User: How can a nanobody grip a patch where greasy helix side chains lie beside charges and loops with exposed backbone? The target is a Burkholderiaceae muramidase, a phage-type lysozyme.

Target: MPVITAQQAGGPNRTAFLDMIAWSEGTSRIPESDDGYRVLVSATPGKPLTFSSYATHPDILNSAFNSTAAGRYQLLYRYWLAYRQQLKLPDFSPFSQDRIALQQIREKGALPFIDVGNFTKAVQLCSGIWASLPGNDYGQHVNTIAALQTAYVNAGGAILRGATNLA

Starting nanobody: EVQLVESGGGLVQPGGSLRLSCAASDYLSNFYPFGWYRQAPGKGREFVAAISSGGITVYADSVKGRFTISRDNSKNTVYLQMNSLRAEDTAVYYCAAVYRPDTSRDYWGQGTQVTVSS

In silico complex, binder last:
């Protein structure tokens, strides 16, 4: 469950979508990681890798993955620098991480589709942000839309299942 | 029992208007999101419009500017105002919603026929 409340995020579908992203990126399954908020890139349930301070993004390069991704939603350090200033964040706390992820989703135009239960469109719009979402060309492991729907609904997200596209 | 009941369908000439109603069996605050869908003969069901609990609306491109979704919490009713109707809008119109807190399913009305005769 994200630290940001449904009211603070703008609705319960938005917080459920954050939980779905954390599940899809594998961070919510990492033990002793404060529900994924302290995860470093390449962590697995059997090999948890974490950082210890929320004062700032840890900026730890994993040379094997060529990535500084950290936190519940696997934010790169260069994007932390931009979002910290844009959102005037005091730290890289769970709340700050949630606010950044919501801002990334907003920038893709996905928030209205999340709010009205068009889950498939929302995932498509966000697939460029998170490599584990289907619909991108990154060539990394992606989860099926069915698995993502299950994670989202389990987190309290609502889907209107009568149509899979908006015309 | 959780129910959604559509009304307001009928026969109308091209360019005319209709307002569809979707009456909910409980407070609208327990039903979100709400959506309108339609199905023409021999075609699949398609999205028309949806509204969130916060009043965010989304429309299909084919109806944008002609149709308006709205809600009246005091009447537990969601509306679809349909203006500038075309023959292509002929379909059975359904409302659908999620009745919270159980988001594992959605609920659908029985449908109301809209016929636009040229």

Model: It has to cover the nonpolar surface without stranding polar groups. All structures and outcomes here are computed, not measured. Numbering is sequential along each chain, not an antibody scheme. Each step swaps binder residues in the template, the best design so far.

User: What about Y32L, in CDR1?

Model: Tyr32 rests against target Pro12. The swap is predicted to be strongly deleterious, leaving no reliable pose. The ring may be a needed support here.

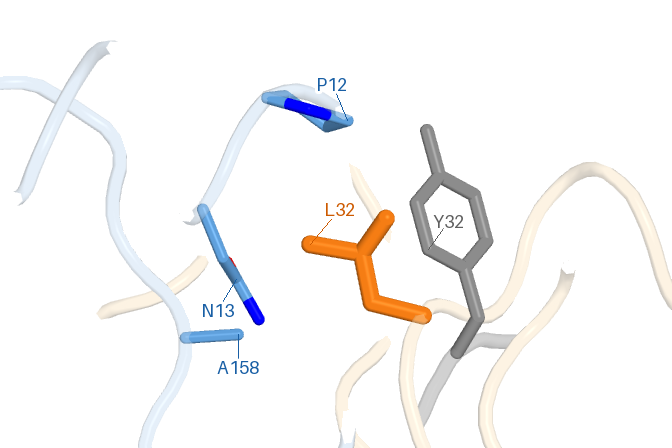
Y32L near target Pro12, Asn13 and Ala158, with the old side chain gray, the new orange and target residues blue. Here and below, any dashes link polar atoms that lie close in one sampled model; the discussion ignores those that don't recur across predictions.

User: And P33F/Y99T?

Model: Pro33 contacts target Val116 and Leu160; Tyr99 in CDR3 has no steady partner. The pair is less likely to bind, by the model. Phe33 adds target Gly117, Ala158 and Ile159, but binder Arg100 loses hydrogen bonds to target Asn13 and Gly156. Perhaps Tyr99 helps shape CDR3.

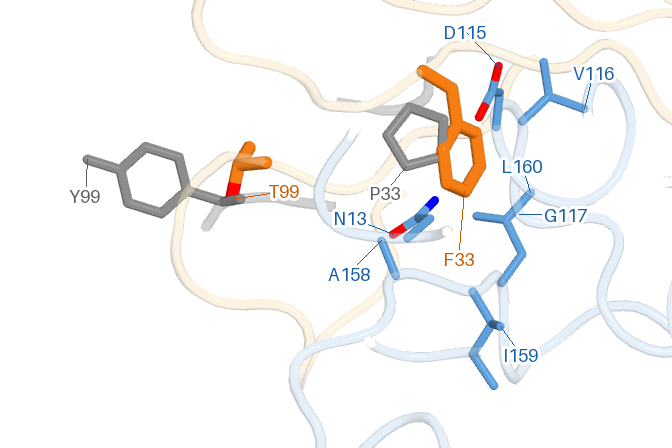
P33F/Y99T with target Val116, Gly117 and Leu160.

User: What if the step is P33F/V58A/S104G?

Model: Besides those Pro33 contacts, Val58 in CDR2 covers target Pro112, Phe113 and Val116, and Ser104 in CDR3 hydrogen-bonds through its backbone to target Arg161. The combination is predicted to be beneficial and becomes the template. Phe33 again spreads across the nonpolar patch, plausibly burying more of it. Ala58 gives up Val116, and Gly104 only grazes Arg161. This step cannot apportion the credit.

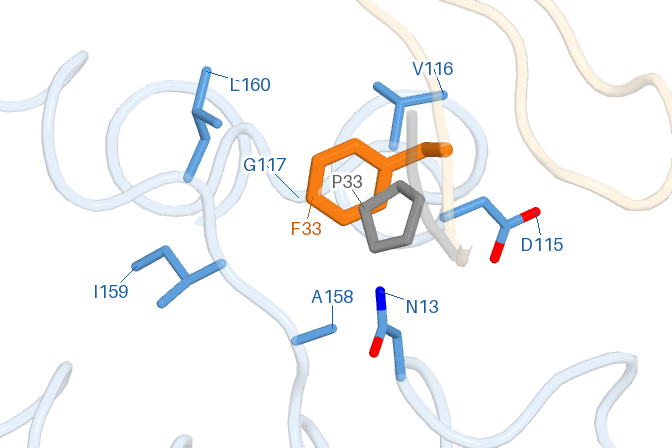
P33F with target Val116, Ala158, Ile159 and Leu160.

User: Next, F33Y?

Model: Phe33 lies between target Val116 and Leu160. With tyrosine, binding is far less likely, by the model, and no dependable pose emerges. The hydroxyl probably lacks room or a partner.

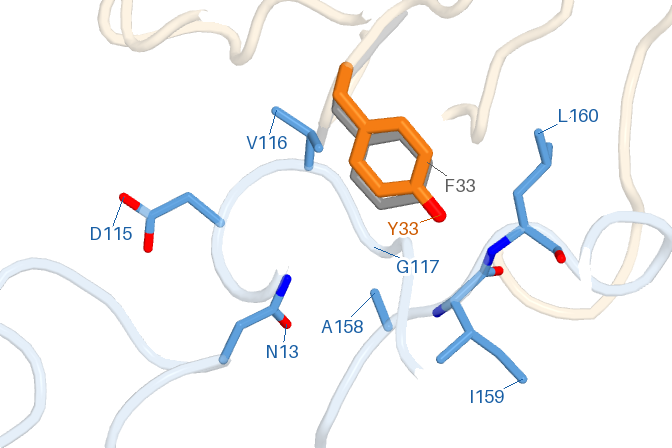
F33Y with target Val116, Gly117 and Leu160.

User: How does Y32L/P101T fare?

Model: Tyr32 now touches target Ala158, while Pro101 in CDR3 has no lasting contact. The prediction is beneficial, so both swaps join the template. Leu32 merely brushes Ala158 and Thr101 stays unengaged, but binder Asp61 gains a salt bridge to target Lys121. Since Y32L alone was deleterious earlier, its effect seems to depend on the accompanying swaps.

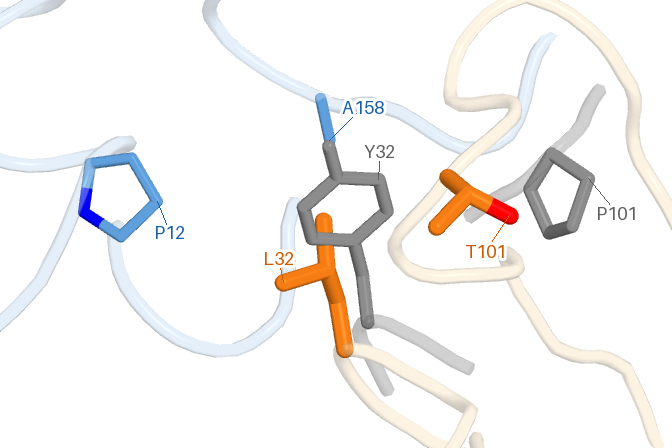
Y32L/P101T with target Pro12 and Ala158.

User: And I51Y/Y59G, in CDR2?

Model: Ile51 skims target Val116, and Tyr59 skims target Phe113. The model rates the pair strongly deleterious. Contacts hardly change and do not explain it; the swaps may disturb the nanobody's own packing.

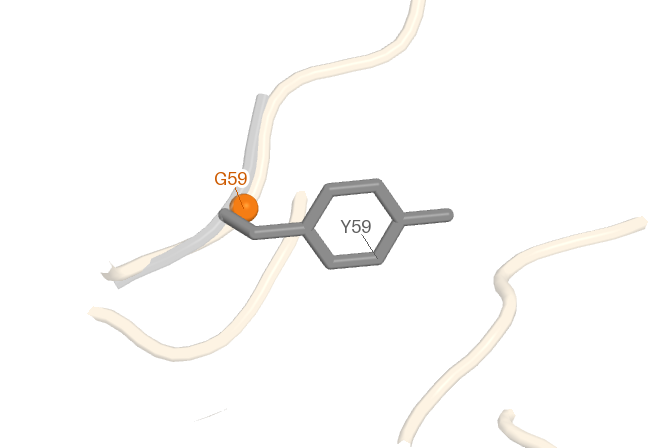
Y59G, with no target residue near enough to draw.

User: What about I51W/G104K/D106Y?

Model: Ile51 and Gly104 are peripheral, but Asp106 in CDR3 contacts target Leu160 and hydrogen-bonds to the backbone of Arg161 and Gly162. This variant is much less likely to bind, by the model. It docks differently, with Lys104 on target Phe113 and Tyr106 bonding to target Arg14 and Asp115. Losing the aspartate's anchor may contribute.

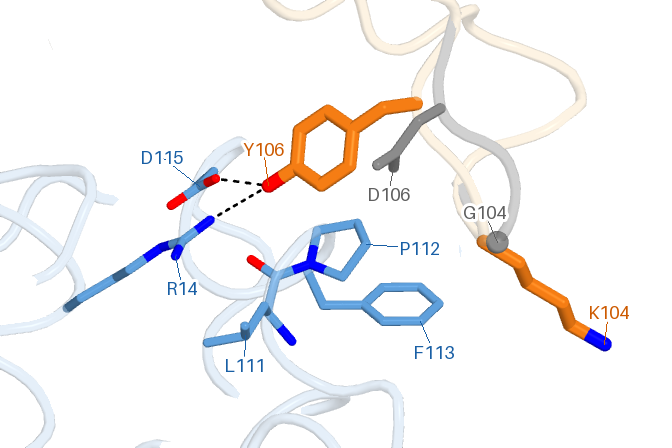
D106Y and G104K with target Arg14, Phe113 and Asp115, the old binder laid onto the new pose.

User: And A50W/G104M?

Model: Ala50 in CDR2 sits against target Val116, and Gly104 grazes target Arg161. A strongly deleterious prediction follows, with no trustworthy pose. Tryptophan could be too bulky there, though methionine may share the blame.

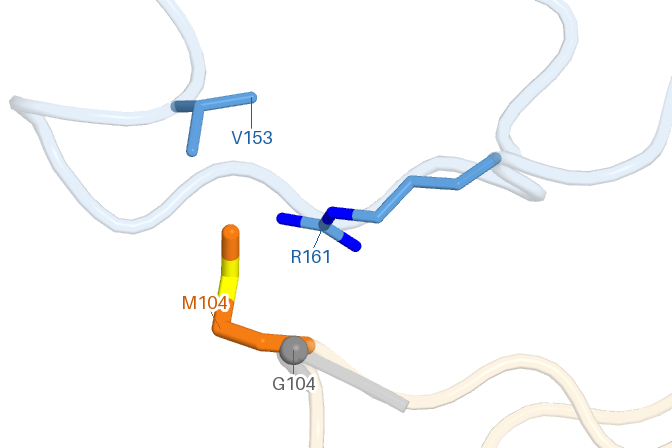
G104M near target Val153 and Arg161, laid onto the template's pose.

User: What does A58V do alone?

Model: Ala58 meets target Pro112 and Phe113. Restoring valine is predicted to be deleterious. It regains target Val116, but binder Phe47 leaves Phe113 and the Asp61 salt bridge disappears. Alanine seemingly lets neighboring residues settle against the helix.

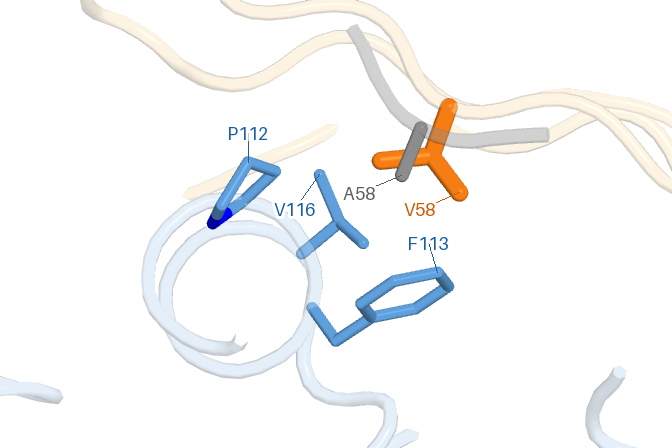
A58V with target Pro112, Phe113 and Val116.

User: Then F33W/R105Q?

Model: Phe33 fills the patch around target Val116, while Arg105 in CDR3 just reaches target Arg161. By the model, binding becomes far less likely, with no convincing pose. Tryptophan may overfill the space, but its effect is not isolated.

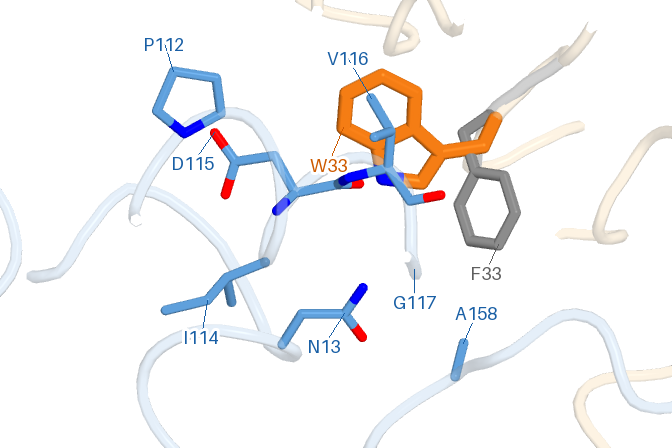
F33W with target Val116, Gly117 and Ala158, laid onto the template's pose.

User: What about F34I, in CDR1?

Model: Phe34 makes no steady target contact. The swap is predicted to be beneficial and is carried forward. Ile34 makes none either, yet binder Leu32 gains target Pro12 and binder Phe47 gains target Val116. Repacking within the nanobody may position them better.

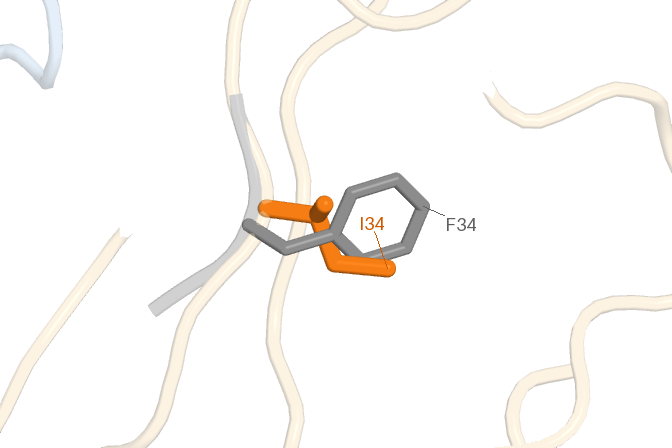
F34I, with no target residue near enough to draw.

User: And I56T/A58V/Y99R?

Model: Ile56 in CDR2 touches target Pro112, Ala58 touches Pro112 and Phe113, and Tyr99 has no steady partner. Together the swaps come out deleterious in the prediction. Thr56 keeps Pro112 and Val58 adds target Val116, but binder Phe47 loses Phe113 and Val116, and binder Ser52 loses target Asp115. Valine may again hold the helix away.

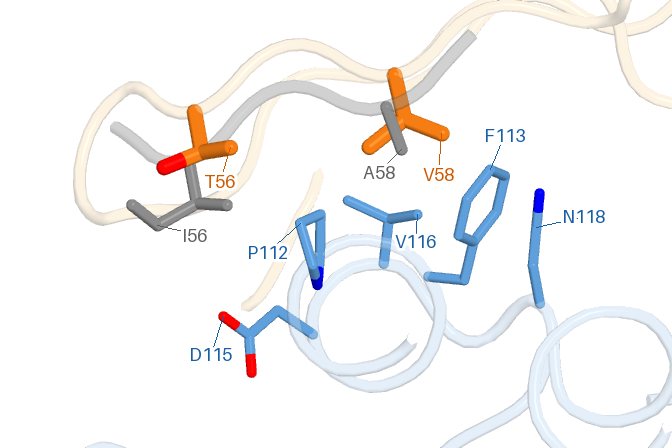
A58V and I56T with target Pro112, Phe113 and Val116.

User: How about A96N/R105L?

Model: Ala96, at the base of CDR3, contacts target Leu160; Arg105 brushes target Arg161. The pair is predicted to be strongly deleterious, and no pose is credible. An amide may suit leucine poorly, or Arg105 may matter indirectly.

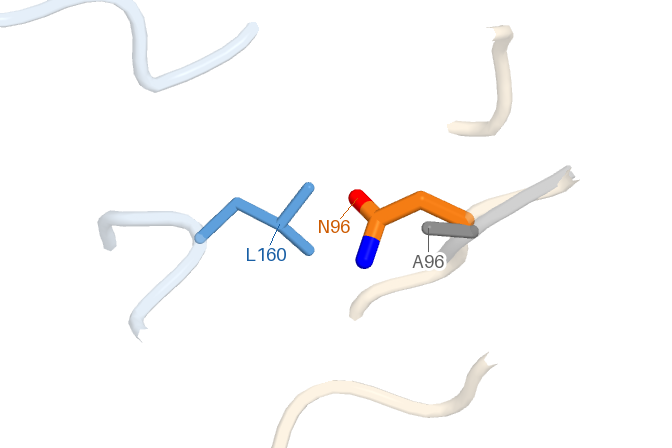
A96N beside target Leu160, laid onto the template's pose.

User: And A58V/G104S?

Model: Ala58 lies on target Pro112 and Phe113, with Gly104 at the edge of target Arg161. This design is far less likely to bind, by the model. Val58 reaches target Val116, but binder Phe47 and Ser52 lose the same helix contacts, again suggesting crowding. Ser104 recovers no hydrogen bond.

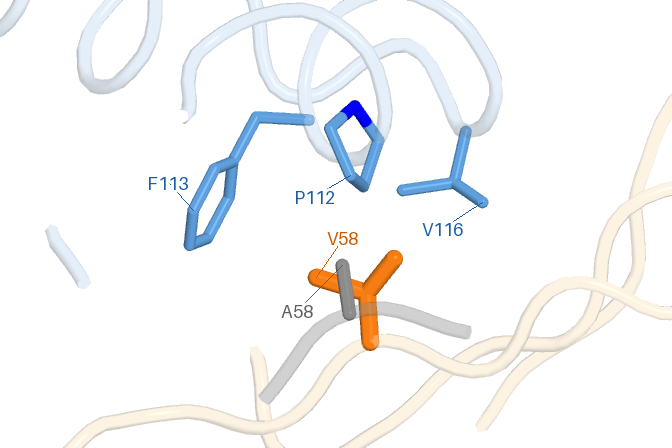
A58V with target Pro112, Phe113 and Val116.

User: What of I56T/A58V/G104S?

Model: This also replaces Ile56, which touches target Pro112. The predicted effect is deleterious, though less severely. Thr56 retains Pro112 and the same contacts vanish, so they do not explain the milder result.

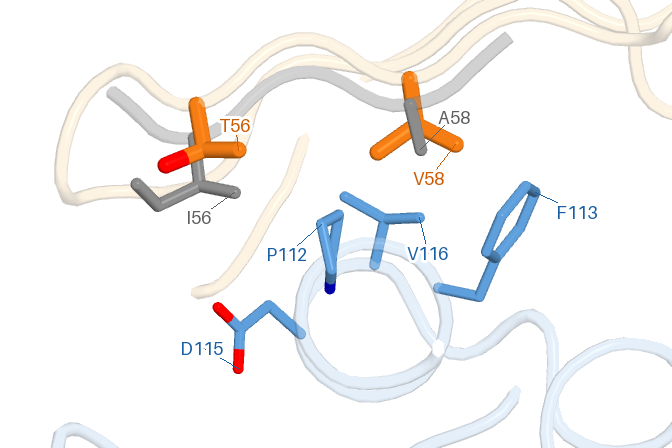
A58V and I56T with target Pro112, Phe113 and Asp115.

User: And F33Q?

Model: Phe33 now covers target Val116, Gly117 and Leu160. Glutamine is predicted to be strongly deleterious, yielding no reliable pose. A flexible, polar side chain probably cannot replace the ring's nonpolar face.

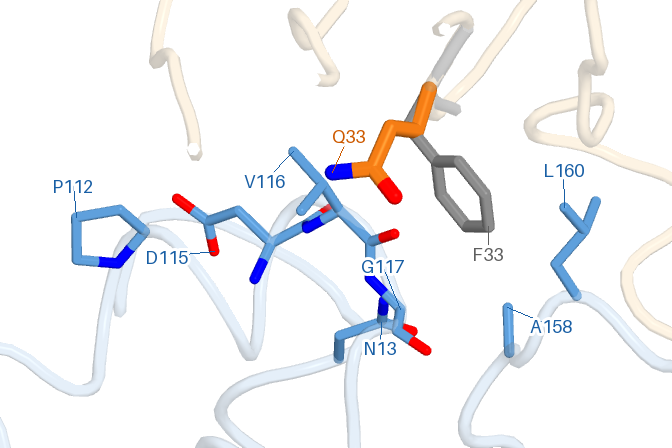
F33Q with target Val116, Gly117 and Leu160, laid onto the template's pose.

User: What about F33L/A50L/Y59W?

Model: Phe33 and Ala50 share target Val116, and Tyr59 skims target Phe113. The model makes binding much less likely. The pose shifts: both leucines touch Val116 and Trp59 forms backbone hydrogen bonds with target Asn165, while binder Phe47, Ser52 and Ile56 lose helix contacts. Added bulk at 50 or 59 may displace the nanobody.

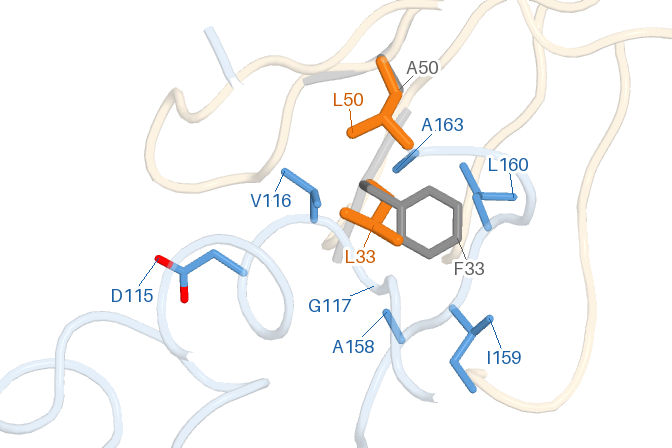
F33L and A50L with target Val116, Leu160 and Ala163, the old binder laid onto the new pose.

User: And S52V/D106R?

Model: Ser52 in CDR2 contacts target Asp115, and Asp106 bonds to the target backbone at Arg161 and Gly162. The prediction is strongly deleterious, without a dependable pose. Arginine cannot accept hydrogen bonds as aspartate does and may repel Arg161; valine may also suit Asp115 poorly.

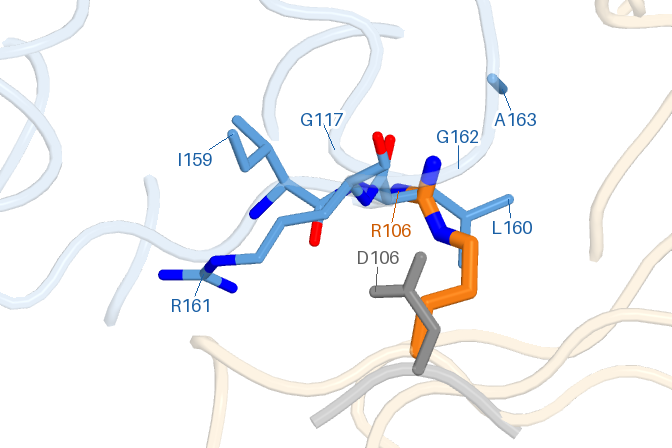
D106R with target Leu160, Arg161 and Gly162, laid onto the template's pose.

User: Which design comes out best, and what does this target want?

Model: The template carrying Y32L/P33F/F34I/V58A/P101T/S104G has a confidently modelled interface and is far more likely to bind than the start, by the model.

Final nanobody: EVQLVESGGGLVQPGGSLRLSCAASDYLSNFLFIGWYRQAPGKGREFVAAISSGGITAYADSVKGRFTISRDNSKNTVYLQMNSLRAEDTAVYYCAAVYRTDTGRDYWGQGTQVTVSS

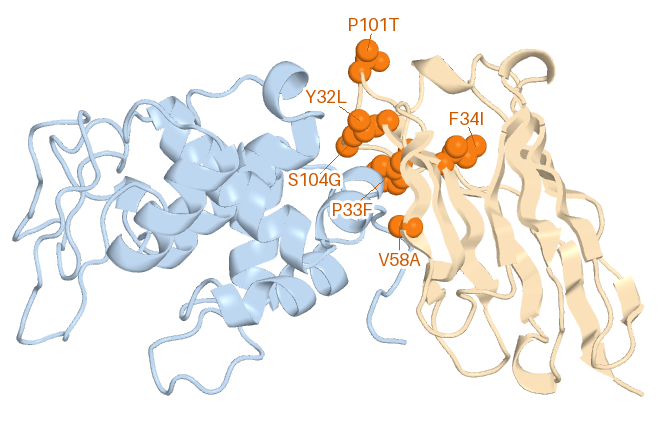
The final complex, with the target pale blue, the binder pale orange and side chains differing from the start as orange spheres.

The predictions favor a snug nonpolar face around target Val116 and Leu160. Binder position 33 prefers phenylalanine to tyrosine or glutamine, position 58 prefers alanine to valine, and position 34 does better with isoleucine, apparently indirectly. Small Ala50 and Ala96 complete that face with Ile56 and the framework aromatics Tyr37, Phe47 and Trp108.

Polar anchors surround it: binder Asp106 on the target backbone at Arg161 and Gly162, and binder Asp61 paired with target Lys121. The predictions favor keeping these, and avoiding polar groups at 33 and extra bulk at 58. They also caution against enlarging 50 or 96 and replacing Asp106, though that evidence comes only from combined swaps.